User: An arginine juts from a helix of my target, an anti-sigma factor antagonist from Actinospica, and a nanobody sits against it.

Target: MTPLEVQVDRDRPQAAVVTVRGEIDLTSAPRLREALIPAVEQGTTVLELSGVDFCDSSGLRVLVEAGHTARDGATSLRLAAVSPAVMQVLELVSAVEFFAMFPDVETALKD

Starting nanobody: QVQLQESGGGLVQPGGSLRLSCAASGSTSGIIEMGWYRQVPGKERELVATITNKGVTKFADSARGRFTISRGNAKNTVYLQMNNLKPEDTAVYYCWSLSLLGRDAETWGQGTQVTVSS

Backbone model:
């Protein structure tokens, strides 16, 4: 079992960068949720997903919740470098257009 | 806001079958996944089965091969067909939905009791 690695970078006071590596499944999704939801509640959050090798409906559920959290709090969730595994799950439910997506963190931070 | 109403629970003998129904109402256009969880008192809710808006299904190991999940014609109703029921299937079964729109991402029904008497 490869544990999910989640890092939160708050060097900028107005934007957090959450970086995720590994597999998002039923067992690991709570770790992602515990990092991501508070970040989105506090402000603009860039979620870097290039290192996500597997994502199932548990991961989709966290992403959808984070999107709602941003809308409720008038903050912004921005997805950077979305991996094929994450993109596939979003496409399966026609949710790609729900999220603001960027090719990398630097581009996501400019806007 | 999405609202979910379950029906079809009840008492059944081991080996029997039940069909649960869940109707979604309210702001249903954003629903991308619906399904069923169950809860035995003193334990956490656990997945039973889900189905996406494109028909992709997922089952807990305990349900695989015995249960079937489907959507109705209008796509705002989901059904759980439970066959070959066992005493360990006794639980409160909750309908669940995930929505891209509306106030809440997840919505839960009030639950319907399924009892399999040995």
């Amino acid at each position: 079992m490869t544990p999910l690695e989640v890092q939160v970078d708050r060097d900028r006071p107005q934007a957090a960068v959450v970086t995720v590596r590994g597999e998002i499944d039923l067992t690991s999704a709570p770790r992602l949720r515990e990092a991501l939801i508070p970040a989105v509640e506090q402000g603009t959050t860039v979620l870097e997903l290039s290192g996500v090798d597997f994502c199932d409906s548990s991961g989709l559920r966290v992403l959808v919740e984070a999107g709602h959290t941003a809308r409720d709090g008038a903050t912004s969730l921005r997805l950077a470098a979305v991996s094929p595994a994450v993109m596939q799950v979003l496409e399966l439910v026609s949710a790609v257009e729900f999220f603001a997506m960027f090719p990398d963190v630097e581009t996501a931070l400019k806007d | 806001q999405v609202q979910l109403q379950e029906s079809g629970g009840g008492l059944v003998q081991p080996g029997g079958s039940l069909r649960l129904s869940c109707a979604a109402s309210g702001s249903t256009s954003g629903i991308i996944e619906m399904g069923w969880y169950r809860q035995v008192p003193g334990k956490e809710r656990e997945l039973v089965a889900t189905i996406t808006n494109k028909g992709v299904t997922k089952f807990a190991d305990s349900a695989r091969g015995r249960f079937t999940i489907s959507r109705g014609n209008a796509k705002n109703t989901v059904y759980l067909q439970m066959n070959n029921l066992k005493p360990e299937d006794t639980a409160v079964y909750y309908c669940w939905s995930l929505s891209l729109l509306g106030r809440d991402a997840e919505t839960w029904g009030q639950g319907t009791q399924v009892t399999v008497s040995s």

How does the site look?

Reply: That target residue, Arg61, meets the binder's Tyr37, Trp96, Leu98 and Glu106. Around it lies a mostly helical surface including Leu60, Val64, His68 and Val93. Numbering is sequential along each chain, not an antibody scheme. All structures and binding effects here are computed from modelled interfaces, not measured.

User: The first step is T52Y, in CDR2. The binder's Thr52 rests against the target's Val93.

Reply: The score is essentially unchanged, so the starting design remains the running best. Tyrosine keeps that contact, apparently adding little, while the binder's Glu106 loses its salt bridge to Arg61.

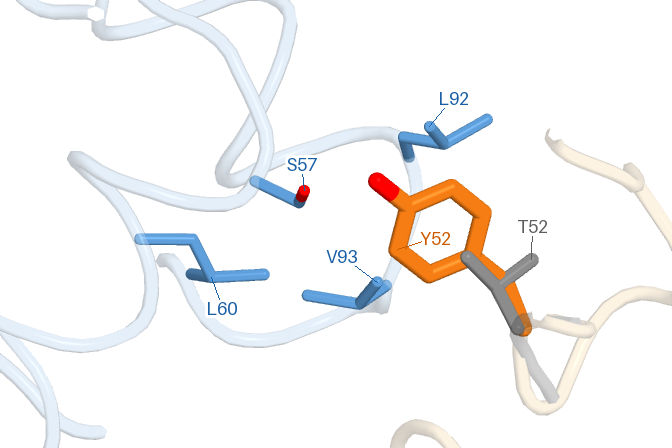
T52Y near the target's Leu92 and Val93, with the old side chain gray, the new one orange and target residues blue. The close-ups each come from a single predicted structure, whose polar contacts are dashed; the text counts only contacts that most of the models share.

User: What about L100P in CDR3? Leu100 touches the target's Val64, Ala95 and Phe98, and its backbone hydrogen-bonds to His68.

Reply: Predicted binding stays level, and leucine is retained. Proline gives up Ala95 but adds a backbone bond to Arg71, and the binder's Leu101 reaches Phe98. The gains and loss may cancel.

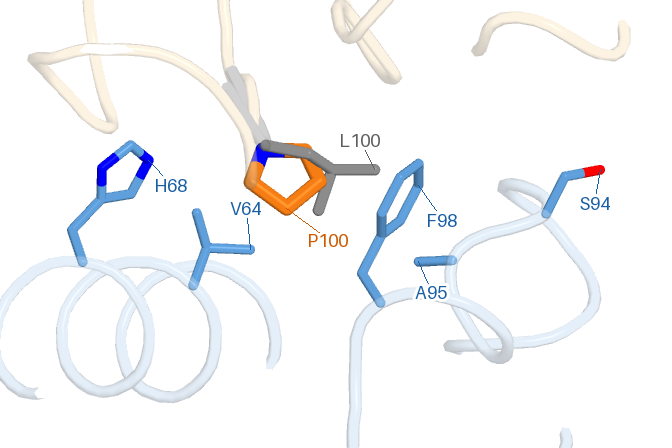
L100P beside the target's Val64, His68, Ala95 and Phe98.

User: And E33L in CDR1? Glu33 only grazes the target's Ser57 and Leu60.

Reply: This is expected to be a much stronger binder and becomes the running best. Leucine's contacts are equally light, and the binder's Lys58 loses its salt bridge to Asp56. Perhaps a nonpolar group suits Leu60's surroundings, where a carboxylate is costly to shield from water.

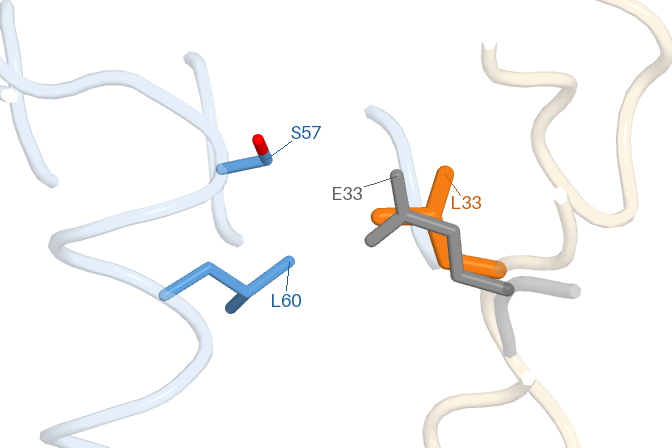
E33L facing the target's Ser57 and Leu60.

User: Next is R103D, where CDR3's Arg103 brushes the target's His68 and Asp72.

Reply: The modelled interface holds steady, and arginine stays. Aspartate skims the same residues, probably too loosely for the charge reversal to matter.

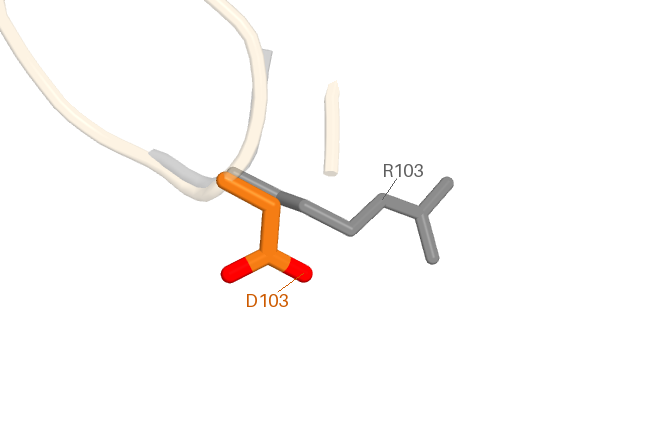
R103D, with no target residue near enough to draw.

User: How about K54R in CDR2? Lys54 hydrogen-bonds to the target's Ser94.

Reply: The design is predicted to bind better, so Arg54 is carried forward. It lacks that bond and only lightly meets Glu91, Leu92 and Ser94. Its broad positive group may complement Glu91, though no salt bridge appears.

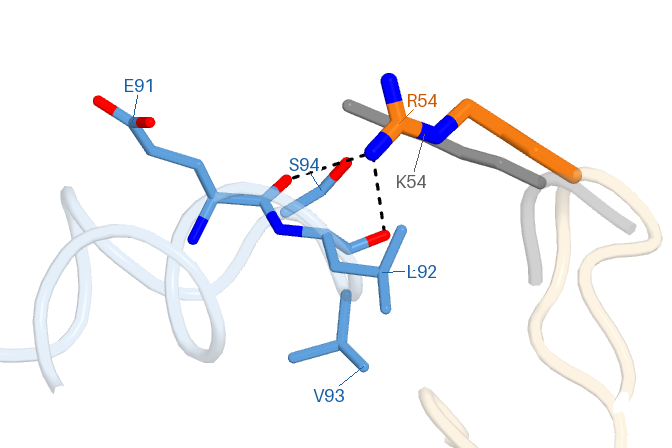
K54R alongside the target's Glu91, Leu92 and Ser94.

User: What does T52Y do in this background, where Thr52 lies against the target's Leu92?

Reply: It is far inferior by the score and is dropped. Tyrosine touches Leu92 and Val93, and the binder's Ile32 and Asn53 gain contacts. Since it was tolerated earlier, the fit around Leu92 may now leave less room for bulk.

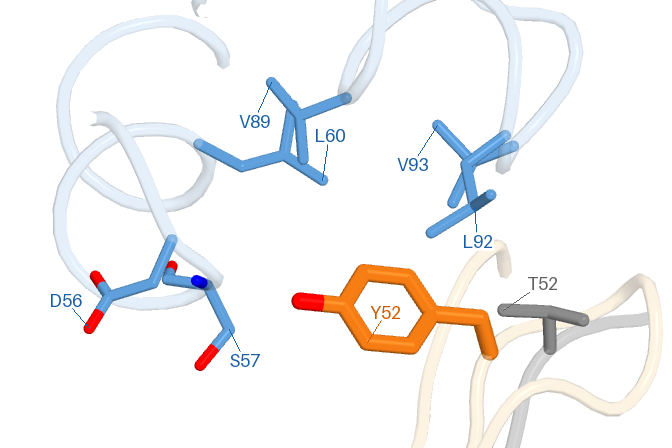
T52Y among the target's Ser57, Leu60, Leu92 and Val93.

User: Consider G102E in CDR3. The backbone of Gly102 hydrogen-bonds to the target's His68 and Arg71.

Reply: By the model, this is far less likely to bind, so glycine stays. No reliable pose emerges to give contacts. The loop may need a backbone shape that glycine adopts most easily.

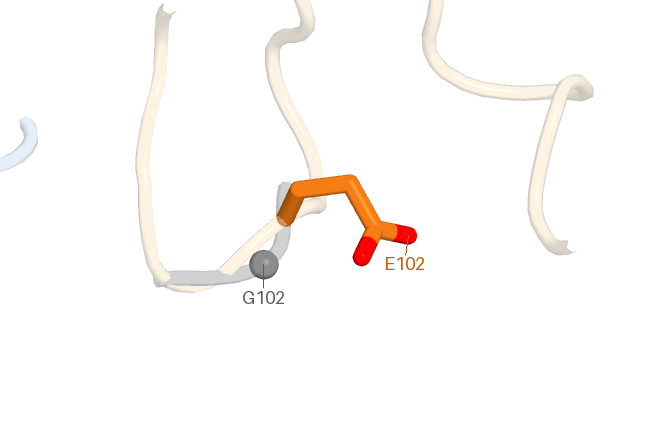
G102E, shown without any nearby target residue.

User: What of T52I, replacing the threonine that contacts the target's Leu92?

Reply: The modelled interface deteriorates sharply, and Thr52 is kept. Isoleucine still touches Leu92, so contacts don't explain the drop. As with tyrosine, extra size may be the problem.

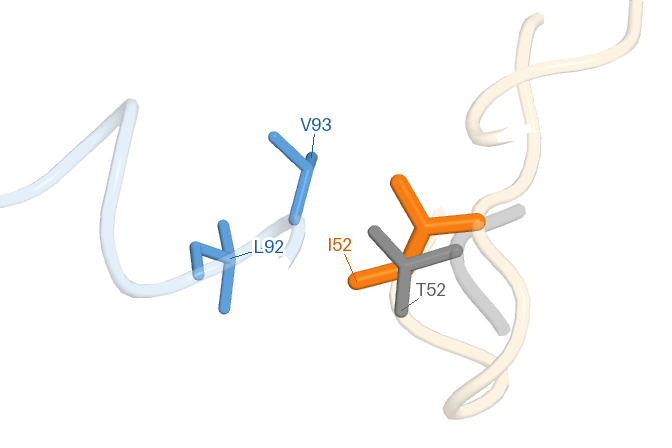
T52I next to the target's Leu92 and Val93.

User: The binder's Val56, in CDR2, also leans on the target's Leu92. What happens with V56M?

Reply: A much weaker binder is expected, leaving valine in place. Methionine holds on to Leu92, but the binder's Thr52 loses it, despite gains at Ile32 and Asn53. The longer chain may disturb a close fit.

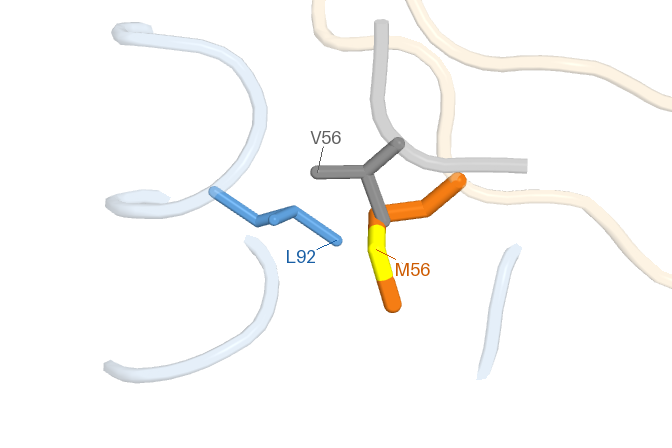
V56M against the target's Leu92.

User: And G102P, at the glycine whose backbone bonds to the target's His68 and Arg71?

Reply: Predicted binding is worse, and the substitution is discarded. Proline merely skirts both residues, without those bonds, and the binder's Ala105 leaves Val64. Together with glutamate, this suggests the turn needs glycine's flexibility.

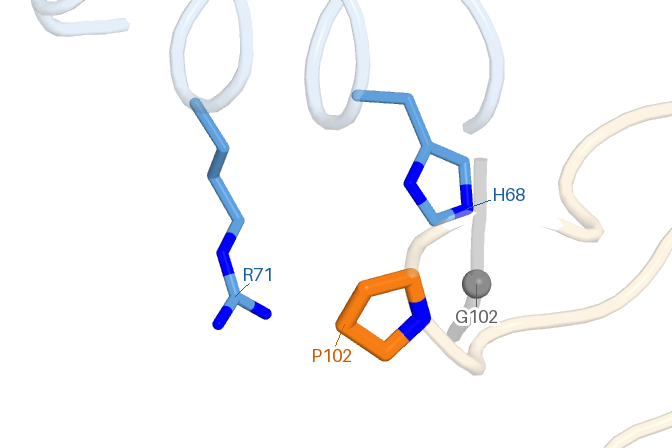
G102P by the target's His68 and Arg71.

User: Take R54M. Arg54 sits at the fringe of the target's Glu91, Leu92 and Ser94.

Reply: By the score it is greatly inferior, so arginine remains. Methionine grazes Leu92 and Ser94 but not Glu91, while the binder's Asn53 engages Val93. Lysine and arginine are both positive, so losing the charge near Glu91 plausibly hurts.

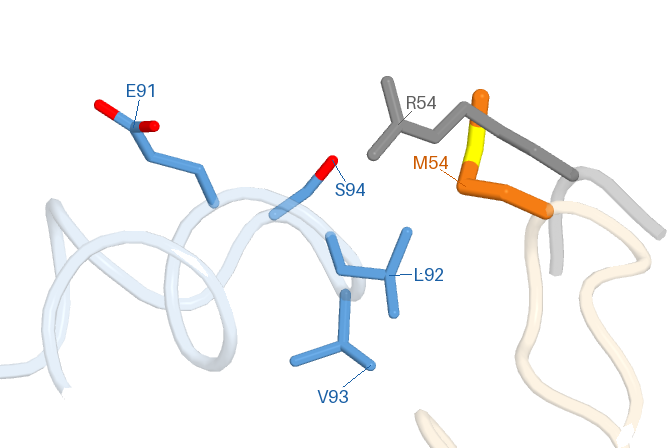
R54M near the target's Glu91, Leu92 and Ser94.

User: What about D104P? CDR3's Asp104 makes glancing contact with the target's His68.

Reply: The model makes binding much less likely, and the running best stands. Proline has no lasting target contact. The binder's Gly102 loses its His68 bond and Leu98 loses Leu60, suggesting that the rigid ring distorts CDR3.

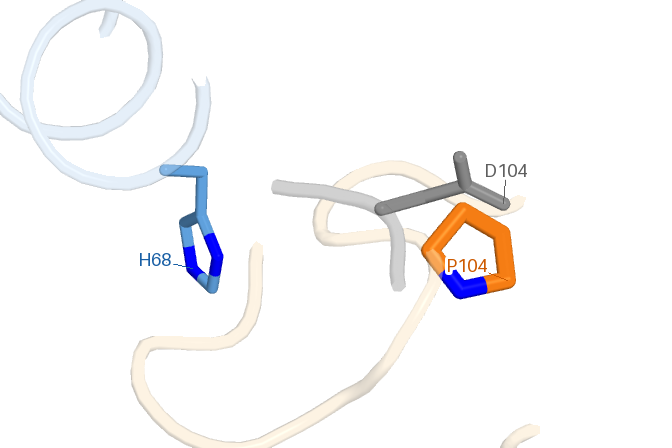
D104P beside the target's His68.

User: Now L33S, where Leu33 lightly touches the target's Ser57 and Leu60.

Reply: It is predicted to bind far worse, so leucine stays. Serine makes no consistent contact, and the binder's Thr52 and Val56 both leave Leu92, though contacts form elsewhere. With glutamate also poorer, nonpolar bulk here seems to help seat the binder.

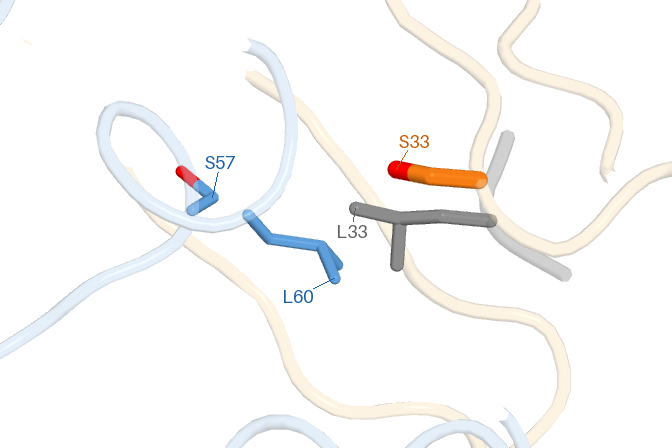
L33S opposite the target's Ser57 and Leu60.

User: How does D104R fare, replacing the aspartate that grazes the target's His68?

Reply: The modelled interface improves, giving a new running best. Arginine also just brushes His68, but the binder's Leu100 gains a backbone bond to Arg71, Ala105 meets Glu65, and Glu106 nestles against Arg61. The benefit looks indirect, perhaps through a better-seated loop.

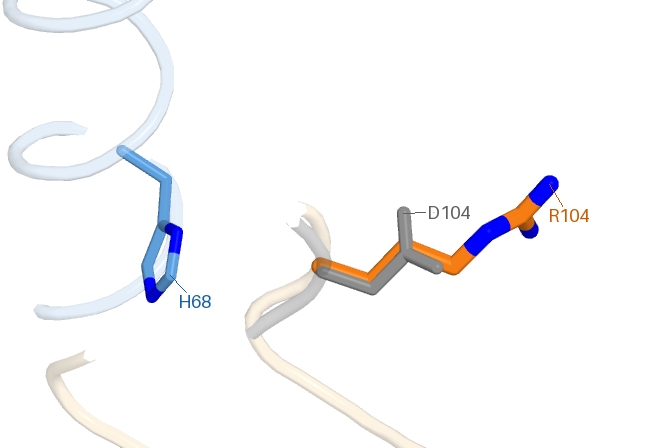
D104R next to the target's His68.

User: With Arg104 present, what does T52Y do? Thr52 still contacts the target's Leu92.

Reply: The expectation is a far weaker binder, and threonine is retained. Tyrosine again reaches Leu92 and Val93, with gains at the binder's Ile32 and Asn53. Those additions may reflect a shifted fit rather than a better one.

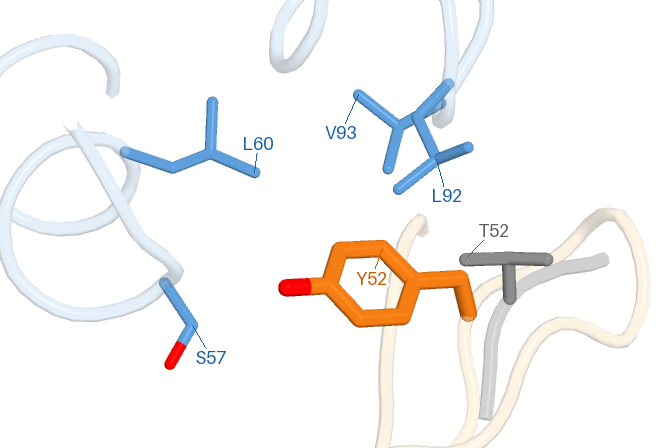
T52Y with the target's Leu60, Leu92 and Val93.

User: And E106D? CDR3's Glu106 lies along the target's Arg61 and forms a salt bridge with it.

Reply: That is inferior by the score, so glutamate stays. Aspartate keeps the bridge but not the packing, and the binder's Leu100 loses its Arg71 bond. Glutamate's extra methylene probably supplies useful reach.

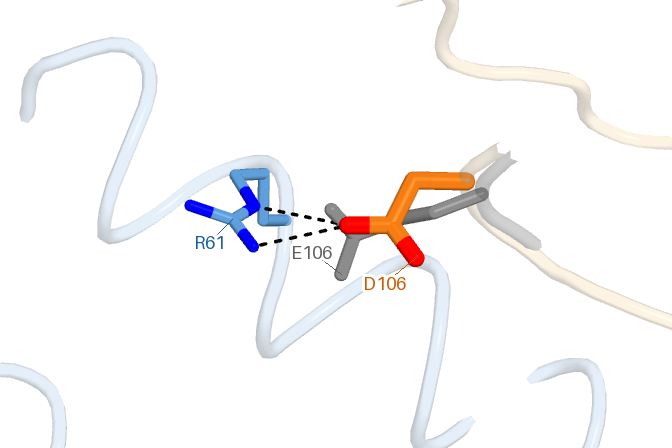
E106D facing the target's Arg61.

User: What about K58E in CDR2? Lys58 has no persistent target contact in the running best.

Reply: Binding becomes less likely by the model, and lysine is kept. Glutamate hydrogen-bonds to the side chain and backbone of the target's Ser57 but sits near the like-charged Asp56. That repulsion, with the binder's lost Leu100–Arg71 bond and Glu106–Arg61 packing, may outweigh the gains.

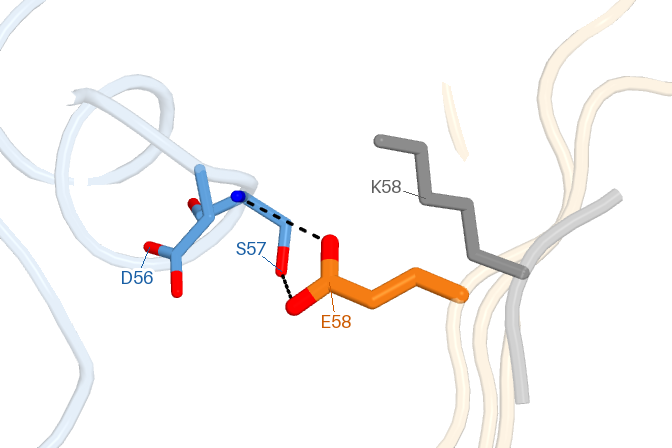
K58E near the target's Asp56 and Ser57.

User: Which design is best overall, and what does this target want?

Reply: The best carries E33L, K54R and D104R. It is far superior to the start by the score, with a confidently predicted interface.

Its sequence: QVQLQESGGGLVQPGGSLRLSCAASGSTSGIILMGWYRQVPGKERELVATITNRGVTKFADSARGRFTISRGNAKNTVYLQMNNLKPEDTAVYYCWSLSLLGRRAETWGQGTQVTVSS

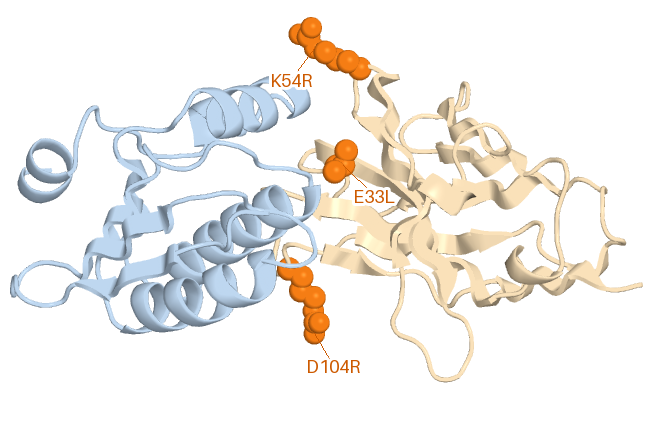
The final complex, target pale blue and binder pale orange, with side chains that differ from the start as orange spheres.

The predictions favor surrounding the target's Arg61 with the binder's Tyr37 as a hydrogen-bond partner, Trp96 and Leu98 for packing, and a full-length acid at 106. Nonpolar Leu98, Leu100 and Ala105 cover the target's Val64 region, while the backbone of Ser99, Leu100 and Gly102 bonds to His68 or Arg71. The binder's Ile32 meets Val93, and compact Thr52 and Val56 suit Leu92.

At the edges, the predictions favor leucine at binder position 33 and arginine at 54 and 104, although each touches the target only lightly. They disfavor polar residues at 33, larger ones at 52 or 56, losing the charge at 54, an acid at 58, replacing Gly102, proline at 104 and shortening Glu106.